Engineer: The target is the metazoan PrdX deacylase domain-containing protein 1: MVNPCANKEDLLQVLQDLDIEYNNVDHPPVYTVEEALPHVSHLEGIFAKNLFLRDKKKKLWLFCAAHDADIKLNDLAKLVNAPGGLRFADESILFDTLGLTQGSVTIFGLVNDTKHDVKVILDSNLLDGTYGTIYFHPMVNSASTGISSKDLEVFLANTGHKPIVINIPK

The starting minibinder is: SNLTDDEAAELAEKIVASMSPEEAKAFADFYNLYGPPPPFAGSRKARRVFFRFLNKNYGGPEGPFEDDDQ

Backbone model:
Amino acid sequence: MVNPCANKEDLLQVLQDLDIEYNNVDHPPVYTVEEALPHVSHLEGIFAKNLFLRDKKKKLWLFCAAHDADIKLNDLAKLVNAPGGLRFADESILFDTLGLTQGSVTIFGLVNDTKHDVKVILDSNLLDGTYGTIYFHPMVNSASTGISSKDLEVFLANTGHKPIVINIPK
Amino acid sequence: SNLTDDEAAELAEKIVASMSPEEAKAFADFYNLYGPPPPFAGSRKARRVFFRFLNKNYGGPEGPFEDDDQ
């Protein structure tokens, strides 16, 4: 299987081709929260966390929420009716499905899910105007790329992934 | 960063075993966002330690799915 997007430059070209306005910030790879703060503390918006998960029937899920959202996988599985619960999918499955490694999981990787094997779960707080710009890794963890909630929906429509939207209380 | 795979795994086990619940949550969130820190990045065994830790801290039972034993 050939990945349509292998790197940051490929992804940013996809965003440009979709007329998505993005804000890309390059930074060194970080290994602690303290290392991250100088590069990102000036940005308006929120960083997303992205969990690549598998259920008991081996279906694949990508869950996206604000980085500080607090939800347990068993509760998430109940909300979306994932059979047998949810756990992180193996790194080999992440790479084979989305072309990503651990630490670079991003909703942008869905461009590589050409078979549409991945079900998407979004926290409604990412879509309801709570945050202005939502930042995701652009295939690598040495950058962060911000887009609007509206353009997140444009991106998902382009990849053919209709998200399951849930509400995670603050 | 000259740890063998076994040495990195042993260190990873000690680190995760030493964490309070609050430290564990923060580290799991960080590991998900940024991946393995340098002494562990090249270690398959250490990454497996952290992978099990991620599952535990995001609130599932610790055991694998039964099918993974086949």

Analyst: Every structure and binding effect discussed here is computed, not measured.

Engineer: What does L54F+Y58M do to the binder?

Analyst: Predicted affinity falls sharply, so the start remains the working design. Both original residues, in helix 3, rest against target F88. Y58 also touches target L51 and L73, with a backbone hydrogen bond to the latter. The variant has no reliable placement, and neither replacement can be blamed alone.

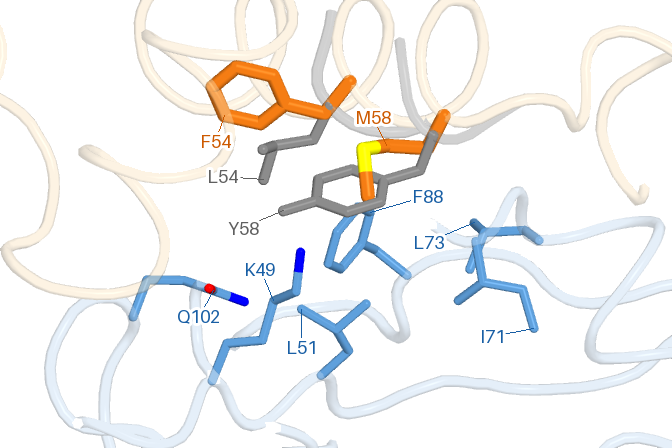
L54F+Y58M near target L51, L73 and F88, with old side chains gray, new ones orange and target residues blue. In every panel, a dashed line is a polar contact in that particular model; the discussion ignores those that don't recur across predictions.

Engineer: And F65I+D67N, in the tail loop?

Analyst: The pair is predicted to be neutral and is set aside. I65 gives up the phenylalanine's contacts with target D55, K56 and R87, position 67 stays peripheral, and binder D68 loses its salt bridge to target R54. The contacts don't explain why this costs so little.

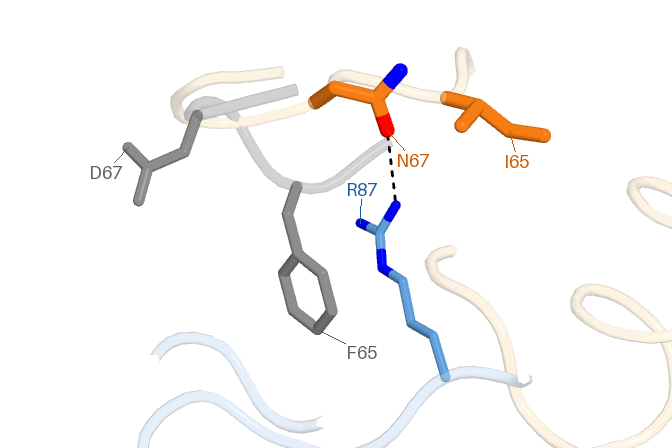
F65I+D67N near target R87, with the old binder laid onto the new pose.

Engineer: What about F30L, in helix 2?

Analyst: Computed binding goes up, and F30L enters the working design. Phenylalanine spans target V30, Y31, T32 and V33, while leucine keeps only T32 and V33. Binder Y34 gains contact with target P29, so the smaller side chain may let the helix settle better.

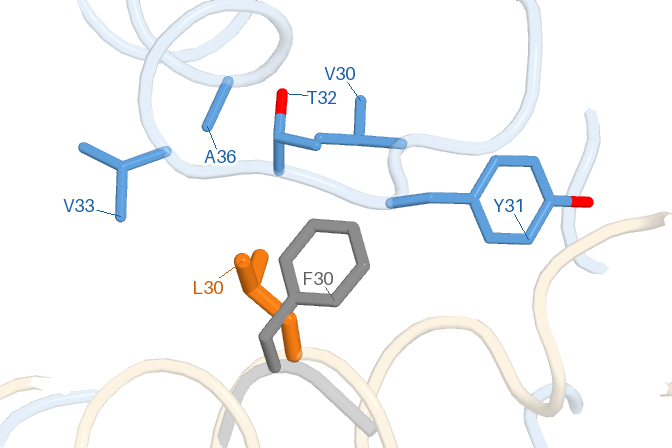
F30L beside target V30, Y31, T32 and V33.

Engineer: How does D29K+E66F fare?

Analyst: It is predicted to be strongly deleterious and is dropped. Beforehand, D29 in helix 2 grazes target K49, and loop residue E66 has no stable partner. A lysine near K49 might be repelled, but the variant's pose is uncertain and either replacement could be responsible.

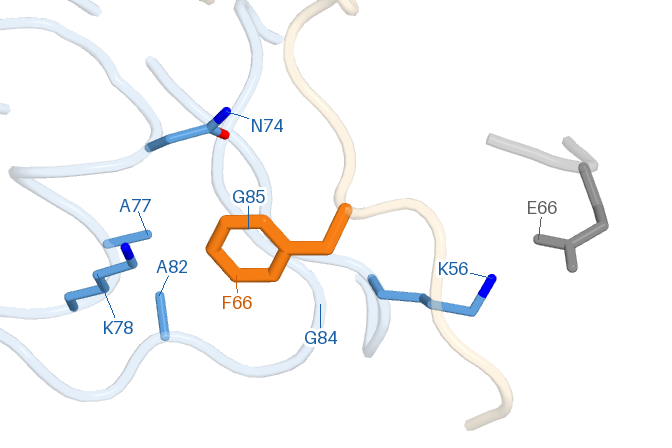
E66F near target K56, N74 and G85, with the variant laid onto the earlier design's pose.

Engineer: What happens with N32W+L54I?

Analyst: Predicted affinity falls steeply, and the working design stands. N32 in helix 2 lightly touches a patch including target L51 and F88, and binder L54 leans on that same F88. Tryptophan may be too bulky or isoleucine the wrong shape, though there is no dependable pose to show either.

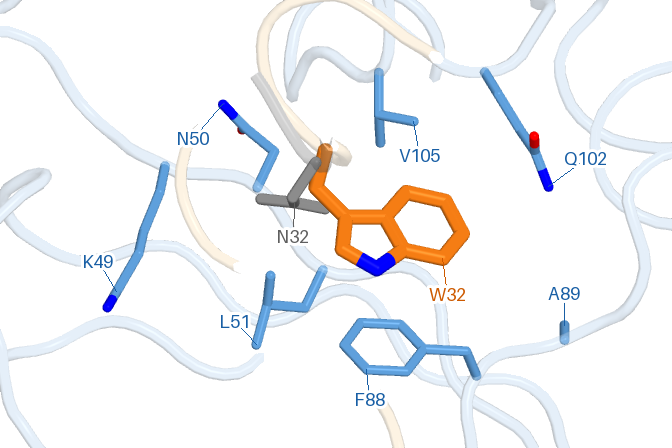
N32W among target K49, N50, L51 and F88.

Engineer: And Y34L+D68Y?

Analyst: Computed binding goes down a long way, so neither stays. In helix 2, L34 keeps contact with target V30 and the backbone hydrogen bond to N141, but loses H27, P29 and H137. In the tail, Y68 still touches target R87 but lacks the aspartate's salt bridges to R54 and R87. Either loss could matter.

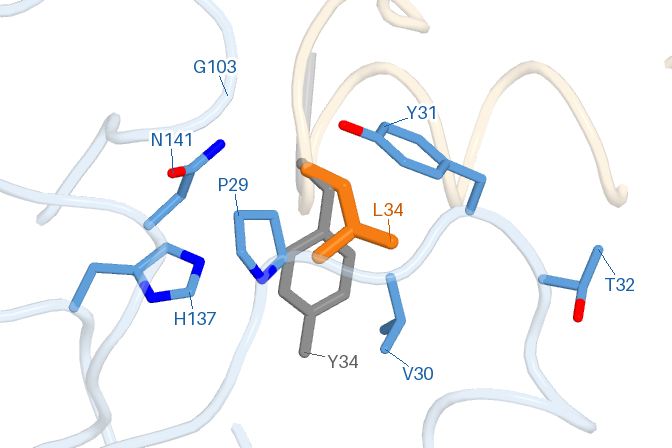
Y34L near target P29, V30, H137 and N141.

Engineer: What comes of P36K+F51I?

Analyst: A large fall in predicted affinity rules it out. Loop residue P36 only skims target Y31 and Q102, while F51 in helix 3 covers target F88, A89 and D90. Losing proline might loosen the loop, but the variant cannot be placed with confidence, leaving the cause open.

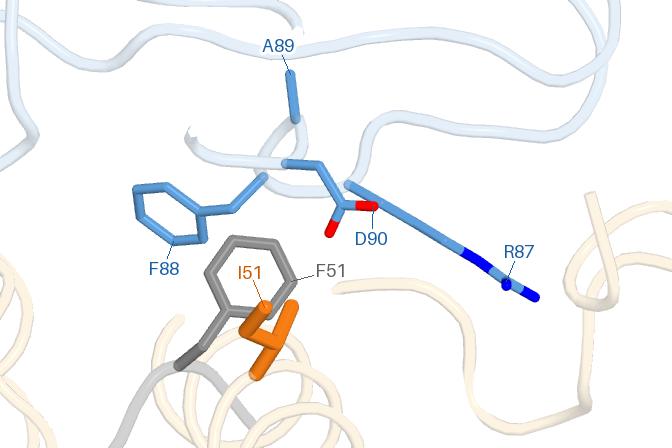
F51I beside target F88, A89 and D90.

Engineer: How about F51R alone?

Analyst: Computed binding holds roughly level, and the working design keeps F51. Arginine retains target F88 and trades contact with A89 for a salt bridge to D90, perhaps an even exchange. Binder N55 also gains contact with target R87, and binder D67 pairs with target R54.

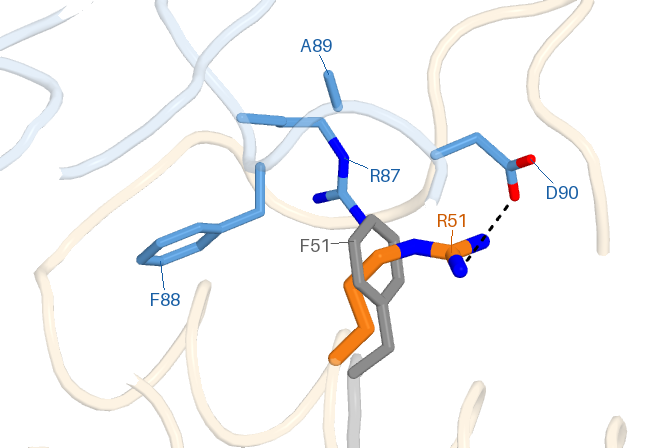
F51R with target R87, F88, A89 and D90.

Engineer: And F51Y?

Analyst: This is predicted to be neutral and is not adopted. Tyrosine stays against target F88 and A89 and hydrogen-bonds to the A89 backbone. Contact with target D90 goes, as does the salt bridge from binder D68 to target R54, possibly offsetting the new bond.

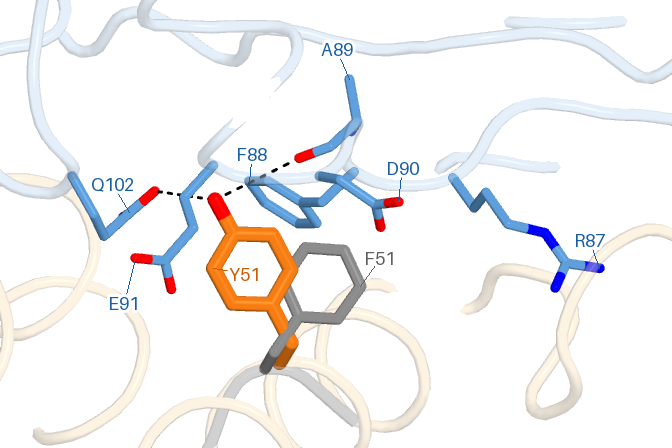
F51Y near target F88, A89, D90 and E91.

Engineer: What does Y31N+F51V give?

Analyst: Predicted affinity hardly moves, so nothing carries forward. Binder position 31, in helix 2, loses its packing against target Q102, and V51 only brushes target F88 and Q102. Both rings appear dispensable, which cautions against blaming F51I alone for the earlier fall.

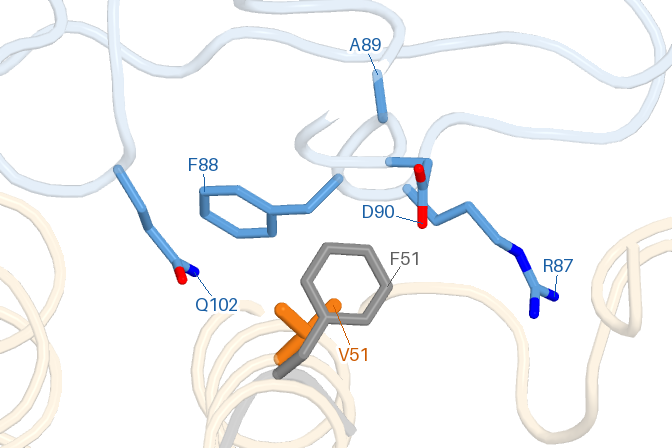
F51V near target F88, A89 and Q102.

Engineer: What about N32V+F65W?

Analyst: Predicted affinity rises, and both join the working design. Valine packs against target L51 and F88, hydrophobic residues that the polar asparagine scarcely reaches. Tryptophan keeps target D55, K56 and R87 and extends to R54 and G85. Either improved fit could account for the gain.

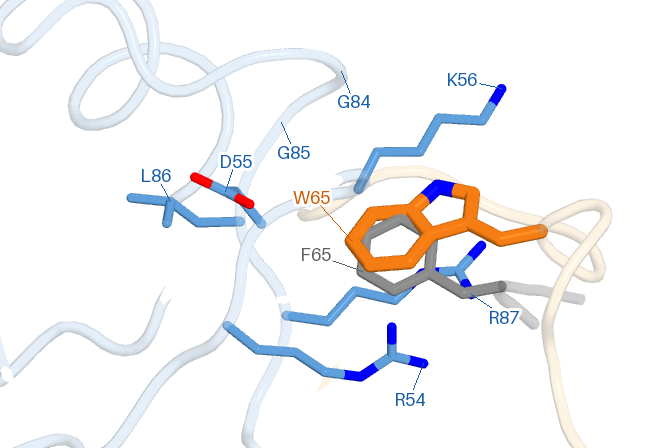
F65W against target R54, D55, K56, G85 and R87.

Engineer: How does I15L+F51R compare with that?

Analyst: It is predicted to be beneficial, and both are kept. Position 15, in helix 1, has no lasting target contact before or after. R51 again holds target F88 and bridges to D90, while binder R47 adds packing against target E91. F51R was neutral earlier, so the gain may reflect L15, the changed background or their combination.

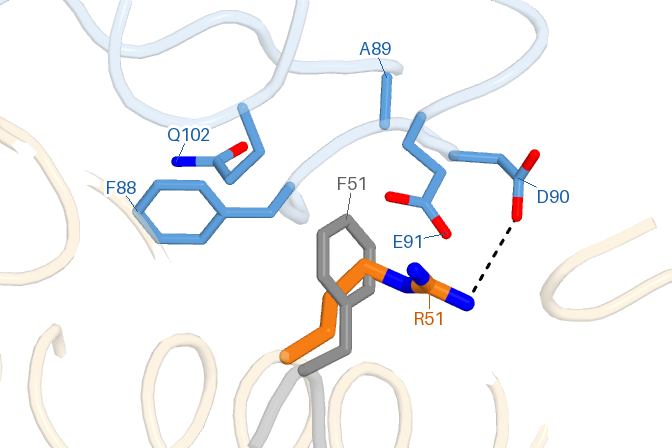
F51R alongside target F88, D90 and E91.

Engineer: And L54F by itself?

Analyst: Computed binding goes down sharply, so leucine stays. Phenylalanine still meets target F88, but binder Y34 loses target H27, and binder Y58 loses a hydrogen bond to target K49. The larger ring may shift the binder enough to disturb contacts elsewhere.

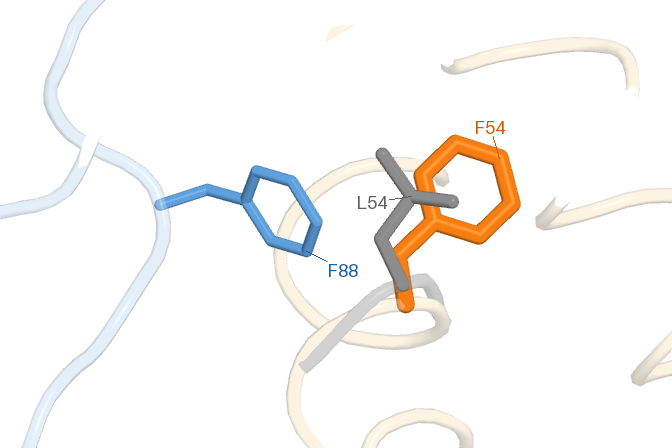
L54F next to target F88.

Engineer: What is the effect of V32S+D68G?

Analyst: Predicted affinity falls heavily, and the pair is rejected. Serine barely reaches target L51 and F88, and glycine forfeits the salt bridges to target R54 and R87. Binder Y58 and D67 lose their bonds to target K49 and K58 respectively, although binder D69 picks up target R54. Lost packing and lost charge pairing could both contribute.

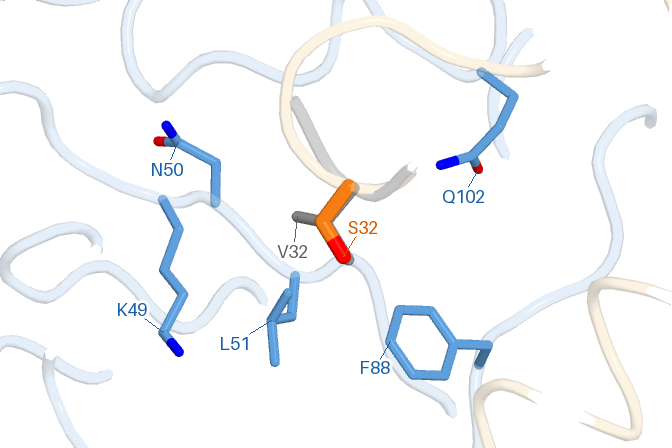
V32S near target K49, L51 and F88.

Engineer: How does G60A+W65F do?

Analyst: Computed binding is about the same, leaving the working design unchanged. In the loop, alanine packs against target L73 and R87, where glycine makes little contact, and binder N55 gains packing with target F88. Phenylalanine gives up target R54 and G85, so the effects may cancel.

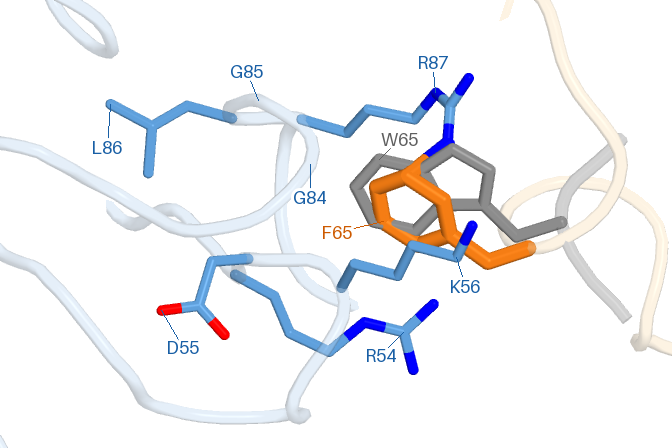
W65F beside target R54, D55, K56, G85 and R87.

Engineer: And E62K+D69P?

Analyst: These loop replacements are predicted to be neutral and are left out. Position 62 loses its backbone hydrogen bond to target R87, which suggests that bond is expendable. Position 69 has no consistent partner either way.

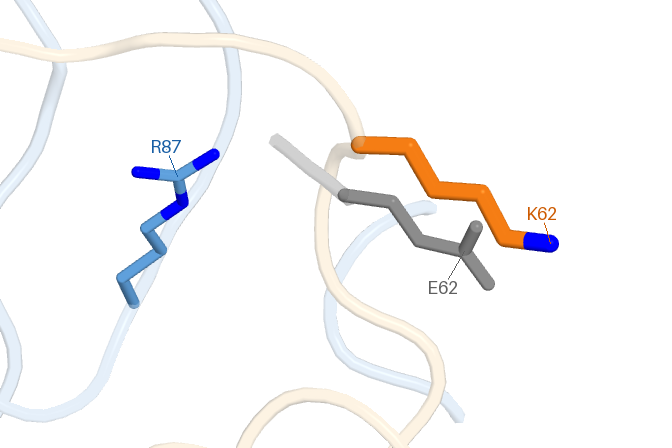
E62K near target R87.

Engineer: Which design ranks best overall?

Analyst: The one carrying I15L+F30L+N32V+F51R+F65W, with a confidently modelled interface and predicted affinity far above the start. Its sequence is: SNLTDDEAAELAEKLVASMSPEEAKAFADLYVLYGPPPPFAGSRKARRVFRRFLNKNYGGPEGPWEDDDQ

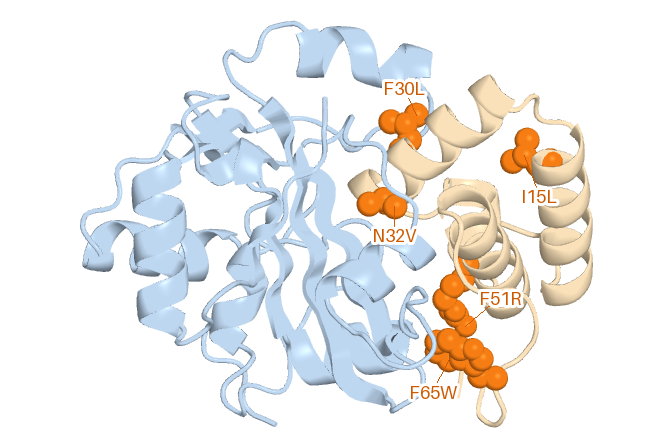
The whole final complex, with the target pale blue, the binder pale orange and side chains that differ from the start as orange spheres.

Engineer: What does this target want from a binder?

Analyst: The predictions favor hydrophobic packing around target L51 and F88, supplied by a compact V32, L54 and the ring of Y58. In helix 2, they prefer leucine to phenylalanine at binder position 30, and the best design keeps Y34 against target H27, P29 and H137.

Around that core, the favored design pairs opposite charges: binder D29 with target K49, binder R47 and R51 with target E91 and D90, and binder D67 and D68 with the target's basic R54, K58 and R87. Binder W65 lies across target R54 and R87, although binder positions 51 and 65 both tolerate several side chains.

The clearest thing to avoid is phenylalanine at binder position 54. The predictions also disfavor Y58M, D29K, N32W, Y34L, P36K, V32S and removing the acid at 68, but those appear only in paired replacements, so their individual costs remain uncertain.